Engineer: The target is a peptidase M1 membrane alanine aminopeptidase domain-containing protein from Bacteroidota.

Target sequence: MKNVTSSQTYQKGSWVLHMLRGVLGTEIFWKGIRAYYKKYKDLNATTSDFRKIMEYVSNKDLSLFFDQWLYKPGILKLKGDWHYDKNQLIINLNQVQSDGSLFEMPIEVGIVYENNIHSTELIEVRKKTNLFIIDVDKEPKNVILDPNYWVLMTKDFNKKN

Starting binder: MSKKYSKEQMAFMIAVLLEMLLDEEKEKTGKPPMEEALKRLDEILGDKEKMDKYFEEALKEIE

Predicted complex (target, then binder):
């Protein structure tokens, strides 16, 4: 079945809004979407107009978010591992984009006991190399990076050893 | 087609539609639904009548 309008042309932009929903939370995201539509439905609006509405409803500075995801090429690429040591979950993550770029992004970490994600923790990936230490009561069965698909990235993330 | 969209309006509508499809898939299956939502988005965007219908429905939800 052939596309009349190619989704690949719009896919980066759709991911950017999806990631924004992850950063702001669903309730604030939809409040902003409705406010934007109400204000601009009969006007020609820019990306800056959209950003300003979303900053207003969230009370956040979104300049870095828009700069890194909308105005720069490429996506986040993470490589790393996790291990358990003395009631600590230790996570090593490296950004491996070939152009040497760096992203700053909060990322969910799913901590699995038994067969369910027991909890999610938010880690702030900002550097080329990152170390996170999370207190846990017992050894996780698995640790999943971005289990809810909030972030446009590739990942190579496994238990150490 | 009841409305002609600028490039920016198309990007907005497609992004809003993706989020609504994600919500529908999550409610239906309870699983992280991105792959299925993207497949549905591609199918919708590849059919002008379907795209127009879904855009109209999406606008009703955000009015």
């Amino acid at each position: 079945m052939k596309n009349v309008t190619s989704s690949q042309t719009y896919q980066k932009g759709s991911w950017v809004l999806h990631m924004l929903r992850g950063v702001l939370g669903t309730e604030i995201f939809w409040k902003g979407i409705r406010a934007y539509y109400k204000k601009y439905k009969d006007l020609n609006a820019t990306t800056s107009d959209f950003r300003k509405i979303m900053e207003y409803v969230s009370n956040k500075d979104l300049s870095l978010f828009f700069d890194q995801w909308l105005y720069k090429p490429g996506i986040l690429k993470l490589k790393g591992d996790w291990h358990y040591d003395k009631n600590q979950l230790i996570i090593n993550l490296n950004q491996v984009q070939s152009d040497g770029s760096l992203f700053e992004m909060p990322i969910e970490v799913g901590i699995v006991y038994e067969n369910n994600i027991h909890s999610t923790e938010l880690i702030e990936v900002r550097k080329k190399t990152n170390l996170f230490i999370i207190d846990v009561d017992k050894e996780p069965k698995n640790v999943i990076l971005d289990p809810n698909y909030w972030v446009l990235m590739t990942k190579d993330f496994n238990k150490k050893n | 087609m009841s409305k002609k969209y600028s490039k920016e309006q198309m990007a907005f509508m497609i992004a809003v539609l993706l989020e609504m499809l994600l919500d529908e898939e999550k409610e239906k299956t309870g699983k992280p639904p991105m792959e299925e939502a993207l497949k549905r988005l591609d199918e919708i965007l590849g059919d002008k009548e379907k795209m127009d219908k879904y855009f109209e429905e999406a606008l009703k939800e955000i009015e």

Analyst: All structures and binding outcomes here are computed predictions, not measurements.

Engineer: What does mutating the binder's glutamate 61 to phenylalanine do to predicted affinity?

Analyst: Raises it. Position 61, in the third helix, keeps its backbone hydrogen bond to target Arg34 and now packs against target Trp30, which binder Met20 stops contacting. Pairing aromatic rings plausibly buries more nonpolar surface. This mutant becomes the parent sequence.

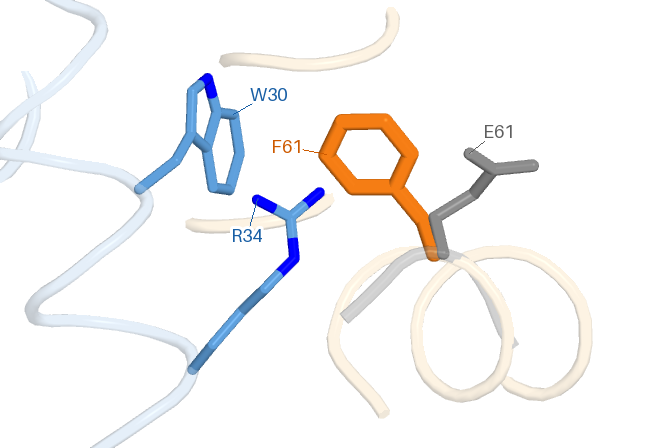
Glutamate 61 to phenylalanine beside target Trp30 and Arg34, with the old side chain gray, the new one orange and target residues blue. Throughout, dashed lines are the polar contacts of just the one model drawn; a bond that most other predictions lack is treated as absent in the text.

Engineer: Is predicted binding lower or higher after methionine 10 to valine, glutamate 19 to phenylalanine, proline 32 to lysine and glutamate 63 to lysine?

Analyst: Much lower, with no reliable pose. In the parent's first helix, Glu19 hydrogen-bonds to target His18, forms a salt bridge with Arg21 and lies against Phe29 and Trp30. Phenylalanine cannot make those polar bonds, though the other mutations also alter contacting residues.

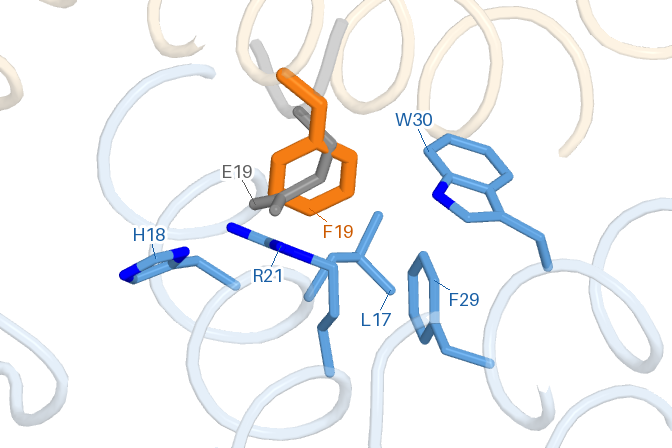
Glutamate 19 to phenylalanine, with target His18, Arg21, Phe29 and Trp30.

Engineer: Is aspartate 42 to asparagine predicted to bind more strongly or more weakly?

Analyst: Neither; about equal. This second-helix residue loses its hydrogen bond to the backbone of target Ser7 but keeps another to that serine, so the charge seems dispensable. The parent sequence stays.

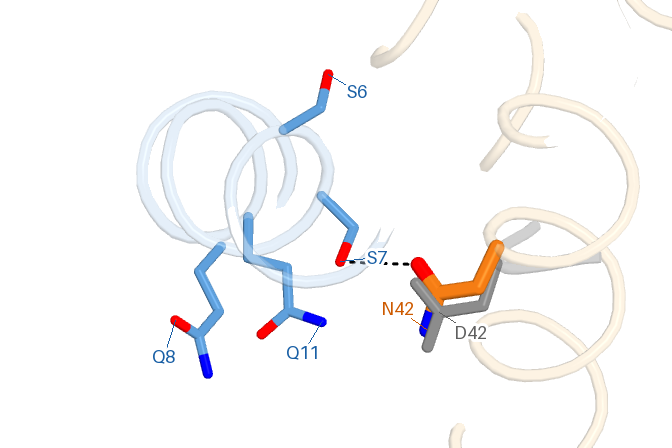
Aspartate 42 to asparagine, near target Ser7.

Engineer: Would I regret ordering lysine 7 to leucine?

Analyst: Probably; predicted binding gets worse. Either side chain only grazes target Tyr10 from the first helix. Binder Leu45 loses contact with target Ser7, but the local contacts offer no clear explanation.

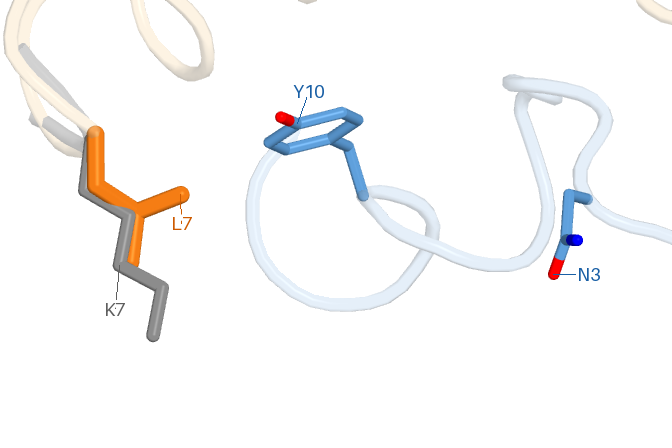
Lysine 7 to leucine, with target Asn3 and Tyr10.

Engineer: Is affinity likely to rise or fall with valine 16 to isoleucine, leucine 18 to isoleucine, aspartate 23 to lysine and phenylalanine 61 to leucine?

Analyst: It is predicted to fall sharply, leaving the binder's placement uncertain. Binder Val16 and Phe61 both rest on target Trp30 in the parent, and Asp23 pairs with target Arg21. Lysine could repel that arginine, but no single mutation can be blamed.

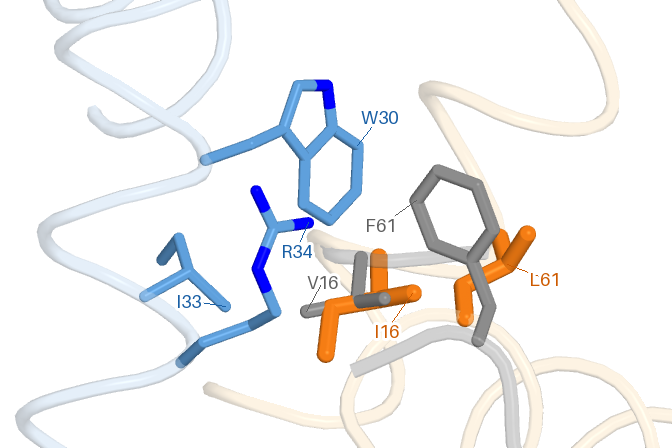
Valine 16 to isoleucine and phenylalanine 61 to leucine, around target Trp30, Ile33 and Arg34.

Engineer: Is binding impaired by lysine 7 to histidine, glutamate 19 to glutamine, methionine 34 to serine and phenylalanine 61 to threonine?

Analyst: Yes, severely, in the prediction, and no dependable pose emerges. Glutamine lacks the charge for target Arg21. The smaller residues probably also forfeit packing, Met34's against target Trp15, His18 and Tyr149, and Phe61's against Trp30.

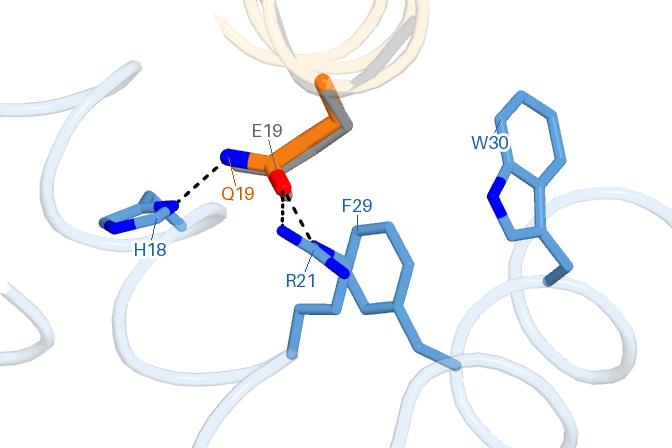
Glutamate 19 to glutamine, with target His18, Arg21, Phe29 and Trp30.

Engineer: What does isoleucine 62 to glutamine do to predicted affinity?

Analyst: Lowers it greatly; this mutation alone leaves no trustworthy pose. Ile62, in the third helix, sits against target Trp30, Ile33 and Tyr37. That hydrophobic patch presumably gives a polar amide little in return for shedding its water.

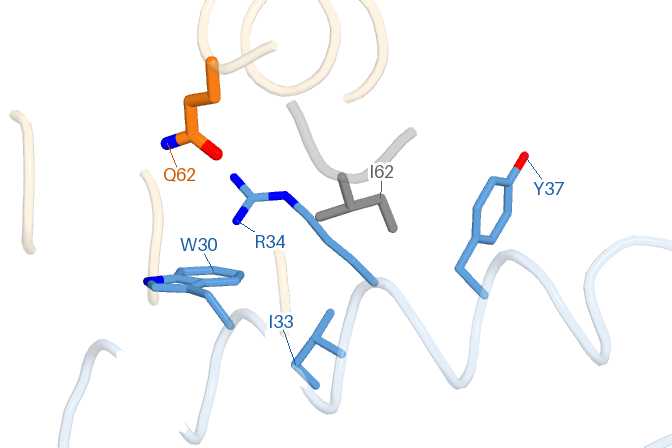
Isoleucine 62 to glutamine, laid onto the parent's pose beside target Trp30, Ile33 and Tyr37.

Engineer: Is binding lower or higher after isoleucine 14 to valine, leucine 18 to glutamine, glutamate 19 to aspartate and aspartate 42 to asparagine?

Analyst: Far lower, as modelled, without a settled pose. Aspartate keeps Glu19's charge but may be too short for target His18 and Arg21, while valine could thin Ile14's packing on target Tyr10. Their effects can't be separated.

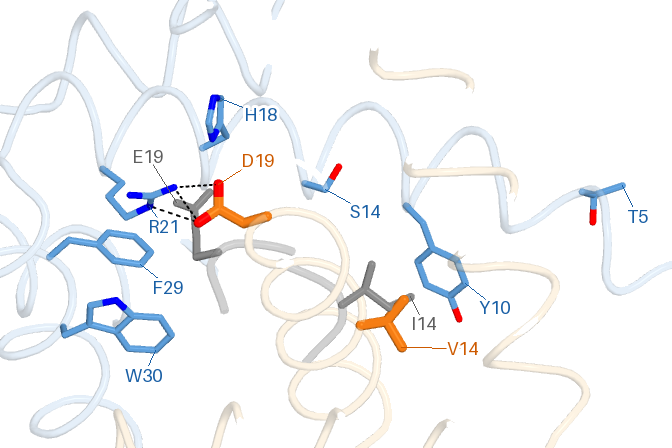
Glutamate 19 to aspartate and isoleucine 14 to valine, with target Tyr10, His18 and Arg21.

Engineer: Stronger or weaker for aspartate 23 to serine?

Analyst: Much weaker, by prediction. Asp23, in the first helix, forms a salt bridge with target Arg21, whereas serine makes no lasting target contact. Since nothing else is mutated, that charge pair appears important.

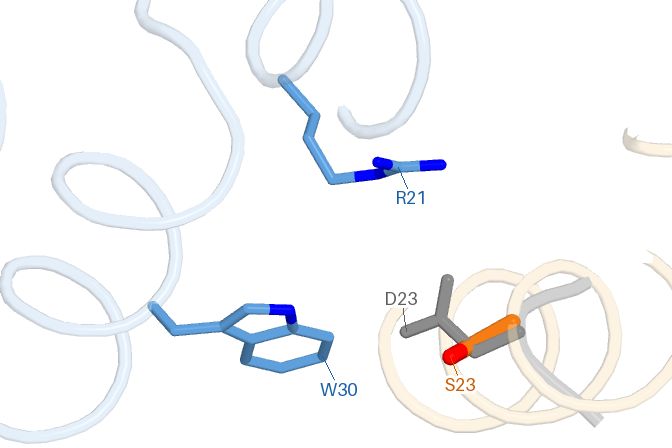
Aspartate 23 to serine, near target Arg21 and Trp30.

Engineer: Would I regret ordering lysine 3 to tyrosine, phenylalanine 12 to leucine, glutamate 19 to histidine and proline 32 to leucine?

Analyst: Probably; predicted binding gets far worse and the pose is unresolved. Binder Phe12 spans target Ile33, Tyr36 and Tyr37, which leucine may cover less well, and histidine cannot replace Glu19's negative charge. Either could contribute.

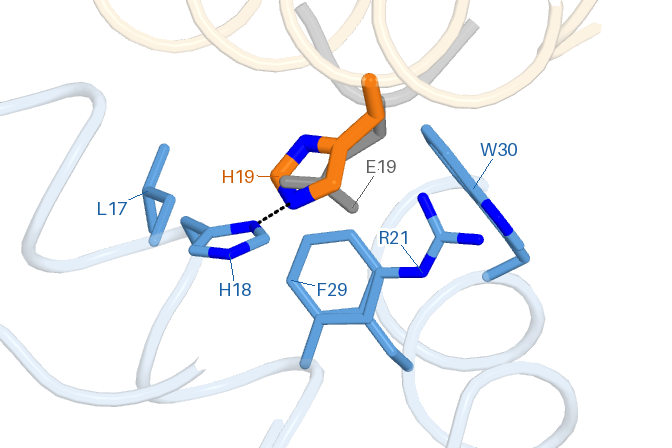
Glutamate 19 to histidine, with target His18, Arg21, Phe29 and Trp30.

Engineer: Is affinity likely to rise or fall with leucine 18 to phenylalanine, methionine 34 to proline, aspartate 42 to asparagine and leucine 59 to glutamate?

Analyst: It is predicted to rise. Binder Phe18 packs on target Ser14, which leucine only brushed. Glu59 keeps leucine's packing on target Tyr37 and adds a hydrogen bond to it. Pro34, in the second helix, holds target Trp15 and Tyr149 but gives up His18, and Asn42 still bonds to Ser7.

Elsewhere, binder Gln9 gains a hydrogen bond to target Lys41's backbone and Pro33 meets target Tyr149, while Glu19 loses packing on Arg21 and Glu63 on Tyr37. The credit belongs to the set, and all four mutations enter the parent sequence.

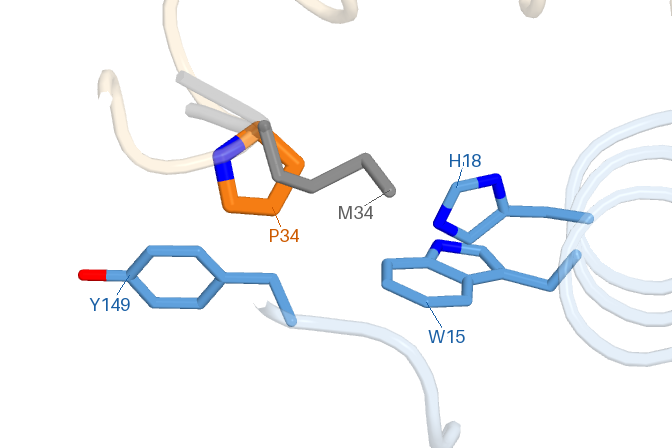
Methionine 34 to proline, with target Trp15, His18 and Tyr149.

Engineer: Is binding impaired by methionine 1 to isoleucine, alanine 15 to histidine, lysine 31 to tyrosine and glutamate 63 to methionine?

Analyst: Yes, heavily, according to the prediction, despite added contacts. Binder Ala15 fits against target Ser14 and Leu17; histidine also reaches Gly13 and hydrogen-bonds to Ser14. Binder Tyr31 settles on target Ile117 and Asn148, but Met10 leaves target Tyr10. Crowding at position 15 is one possible, unproven, cause.

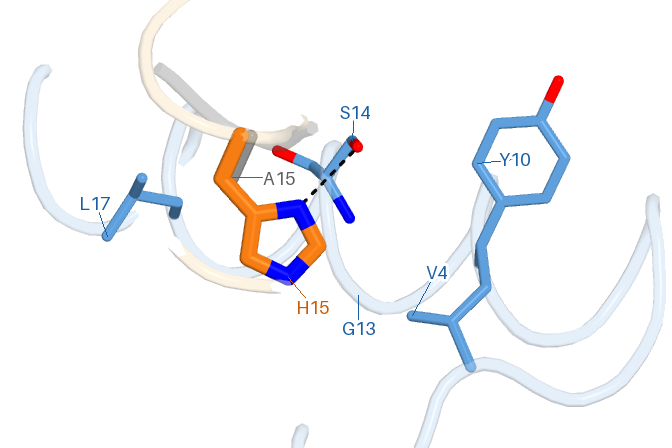
Alanine 15 to histidine, with target Gly13, Ser14 and Leu17.

Engineer: What happens to predicted affinity with glutamate 8 to phenylalanine, phenylalanine 12 to tryptophan, glutamate 19 to aspartate and methionine 20 to glutamate?

Analyst: It drops steeply, with no credible pose. Binder Glu8 and Met20 have only marginal contacts in the parent. Tryptophan may overfill Phe12's site, position 19 is again shortened, and Glu20 brings charge near target Trp30; any of these might matter.

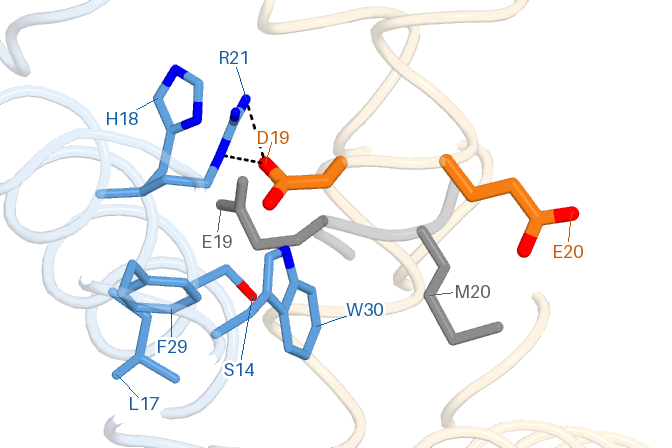
Glutamate 19 to aspartate and methionine 20 to glutamate, with target His18, Arg21 and Trp30.

Engineer: Is predicted binding lower or higher after phenylalanine 18 to threonine, lysine 31 to valine, phenylalanine 61 to tyrosine and glutamate 63 to tryptophan?

Analyst: Lower. Binder Tyr61 preserves the contacts with target Trp30 and Arg34, Trp63 picks up target Lys41, and position 31 remains peripheral. Thr18 only skims target Ser14, so losing that ring is a plausible cause, though not an isolated one.

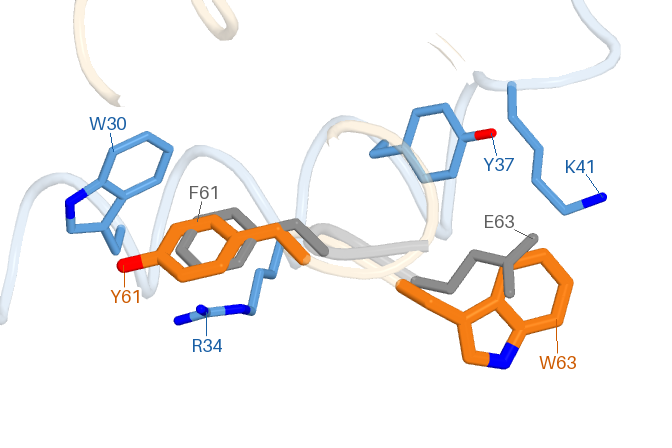
Phenylalanine 61 to tyrosine and glutamate 63 to tryptophan, with target Trp30, Arg34, Tyr37 and Lys41.

Engineer: Stronger or weaker for alanine 15 to threonine, glutamate 19 to lysine, proline 32 to leucine and proline 34 to methionine?

Analyst: Far weaker, as computed, and the binder can't be placed reliably. Lysine puts positive charge where Glu19 paired with target Arg21, and threonine adds bulk where Ala15 meets target Ser14 and Leu17. Replacing the prolines may contribute too.

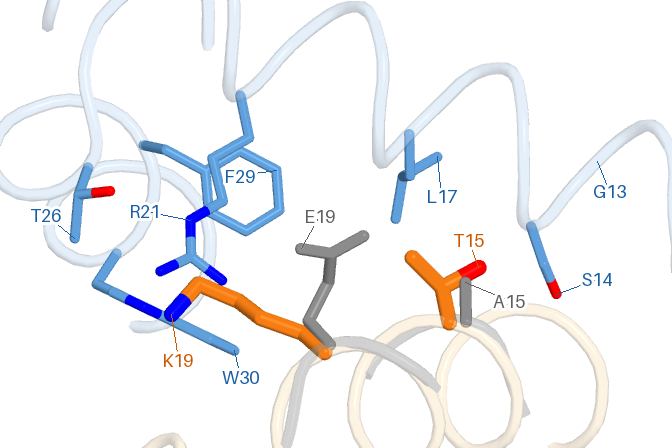
Glutamate 19 to lysine and alanine 15 to threonine, laid onto the parent's pose near target Ser14, Leu17 and Arg21.

Engineer: Would I regret ordering phenylalanine 18 to lysine, glutamate 19 to tyrosine, proline 33 to arginine and proline 34 to alanine?

Analyst: Probably; predicted binding gets much worse, with no convincing pose. Together these replace the ring on target Ser14, the acid facing target Arg21 and both prolines on target Tyr149, so the damage may be shared.

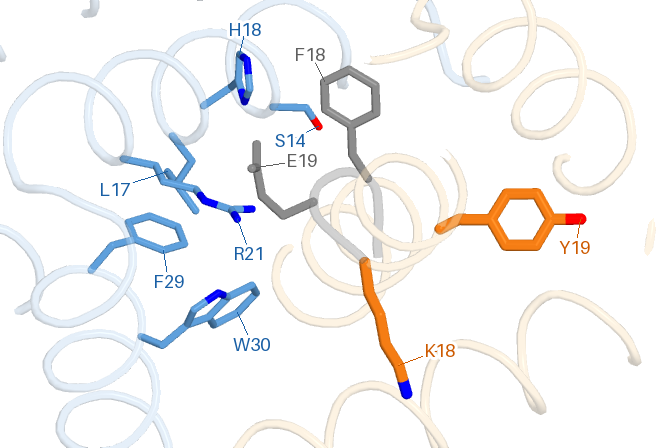
Glutamate 19 to tyrosine and phenylalanine 18 to lysine, laid onto the parent's pose near target Ser14, His18 and Arg21.

Engineer: Which design comes out best?

Analyst: The one carrying Phe18, Pro34, Asn42, Glu59 and Phe61. It has a confidently modelled interface and is predicted to bind better than the start.

Final binder: MSKKYSKEQMAFMIAVLFEMLLDEEKEKTGKPPPEEALKRLNEILGDKEKMDKYFEEAEKFIE

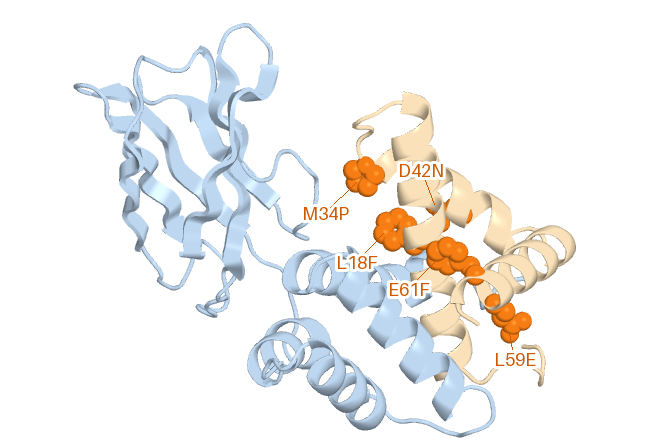
The final complex, with the target pale blue, the binder pale orange and side chains that differ from the start as orange spheres.

Engineer: What does this target want from a binder?

Analyst: The predictions favor hydrophobic cover for target Trp30, Ile33 and Tyr37, supplied by binder Phe12, Val16, Phe61 and Ile62, and acidic partners for target Arg21, supplied by Glu19 and Asp23. Single mutations support positions 23, 61 and 62. Every mutant replacing Glu19 fares far worse, though always alongside other mutations.

Around that core, the best design has nonpolar residues at 10, 11 and 14 on target Tyr10, a small Ala15, and the jointly favored Phe18, Pro34 and Glu59. Position 42 accepts aspartate or asparagine. The predictions argue against a polar residue at 62, losing either acid, leucine at 7 and, more tentatively, extra bulk at 15.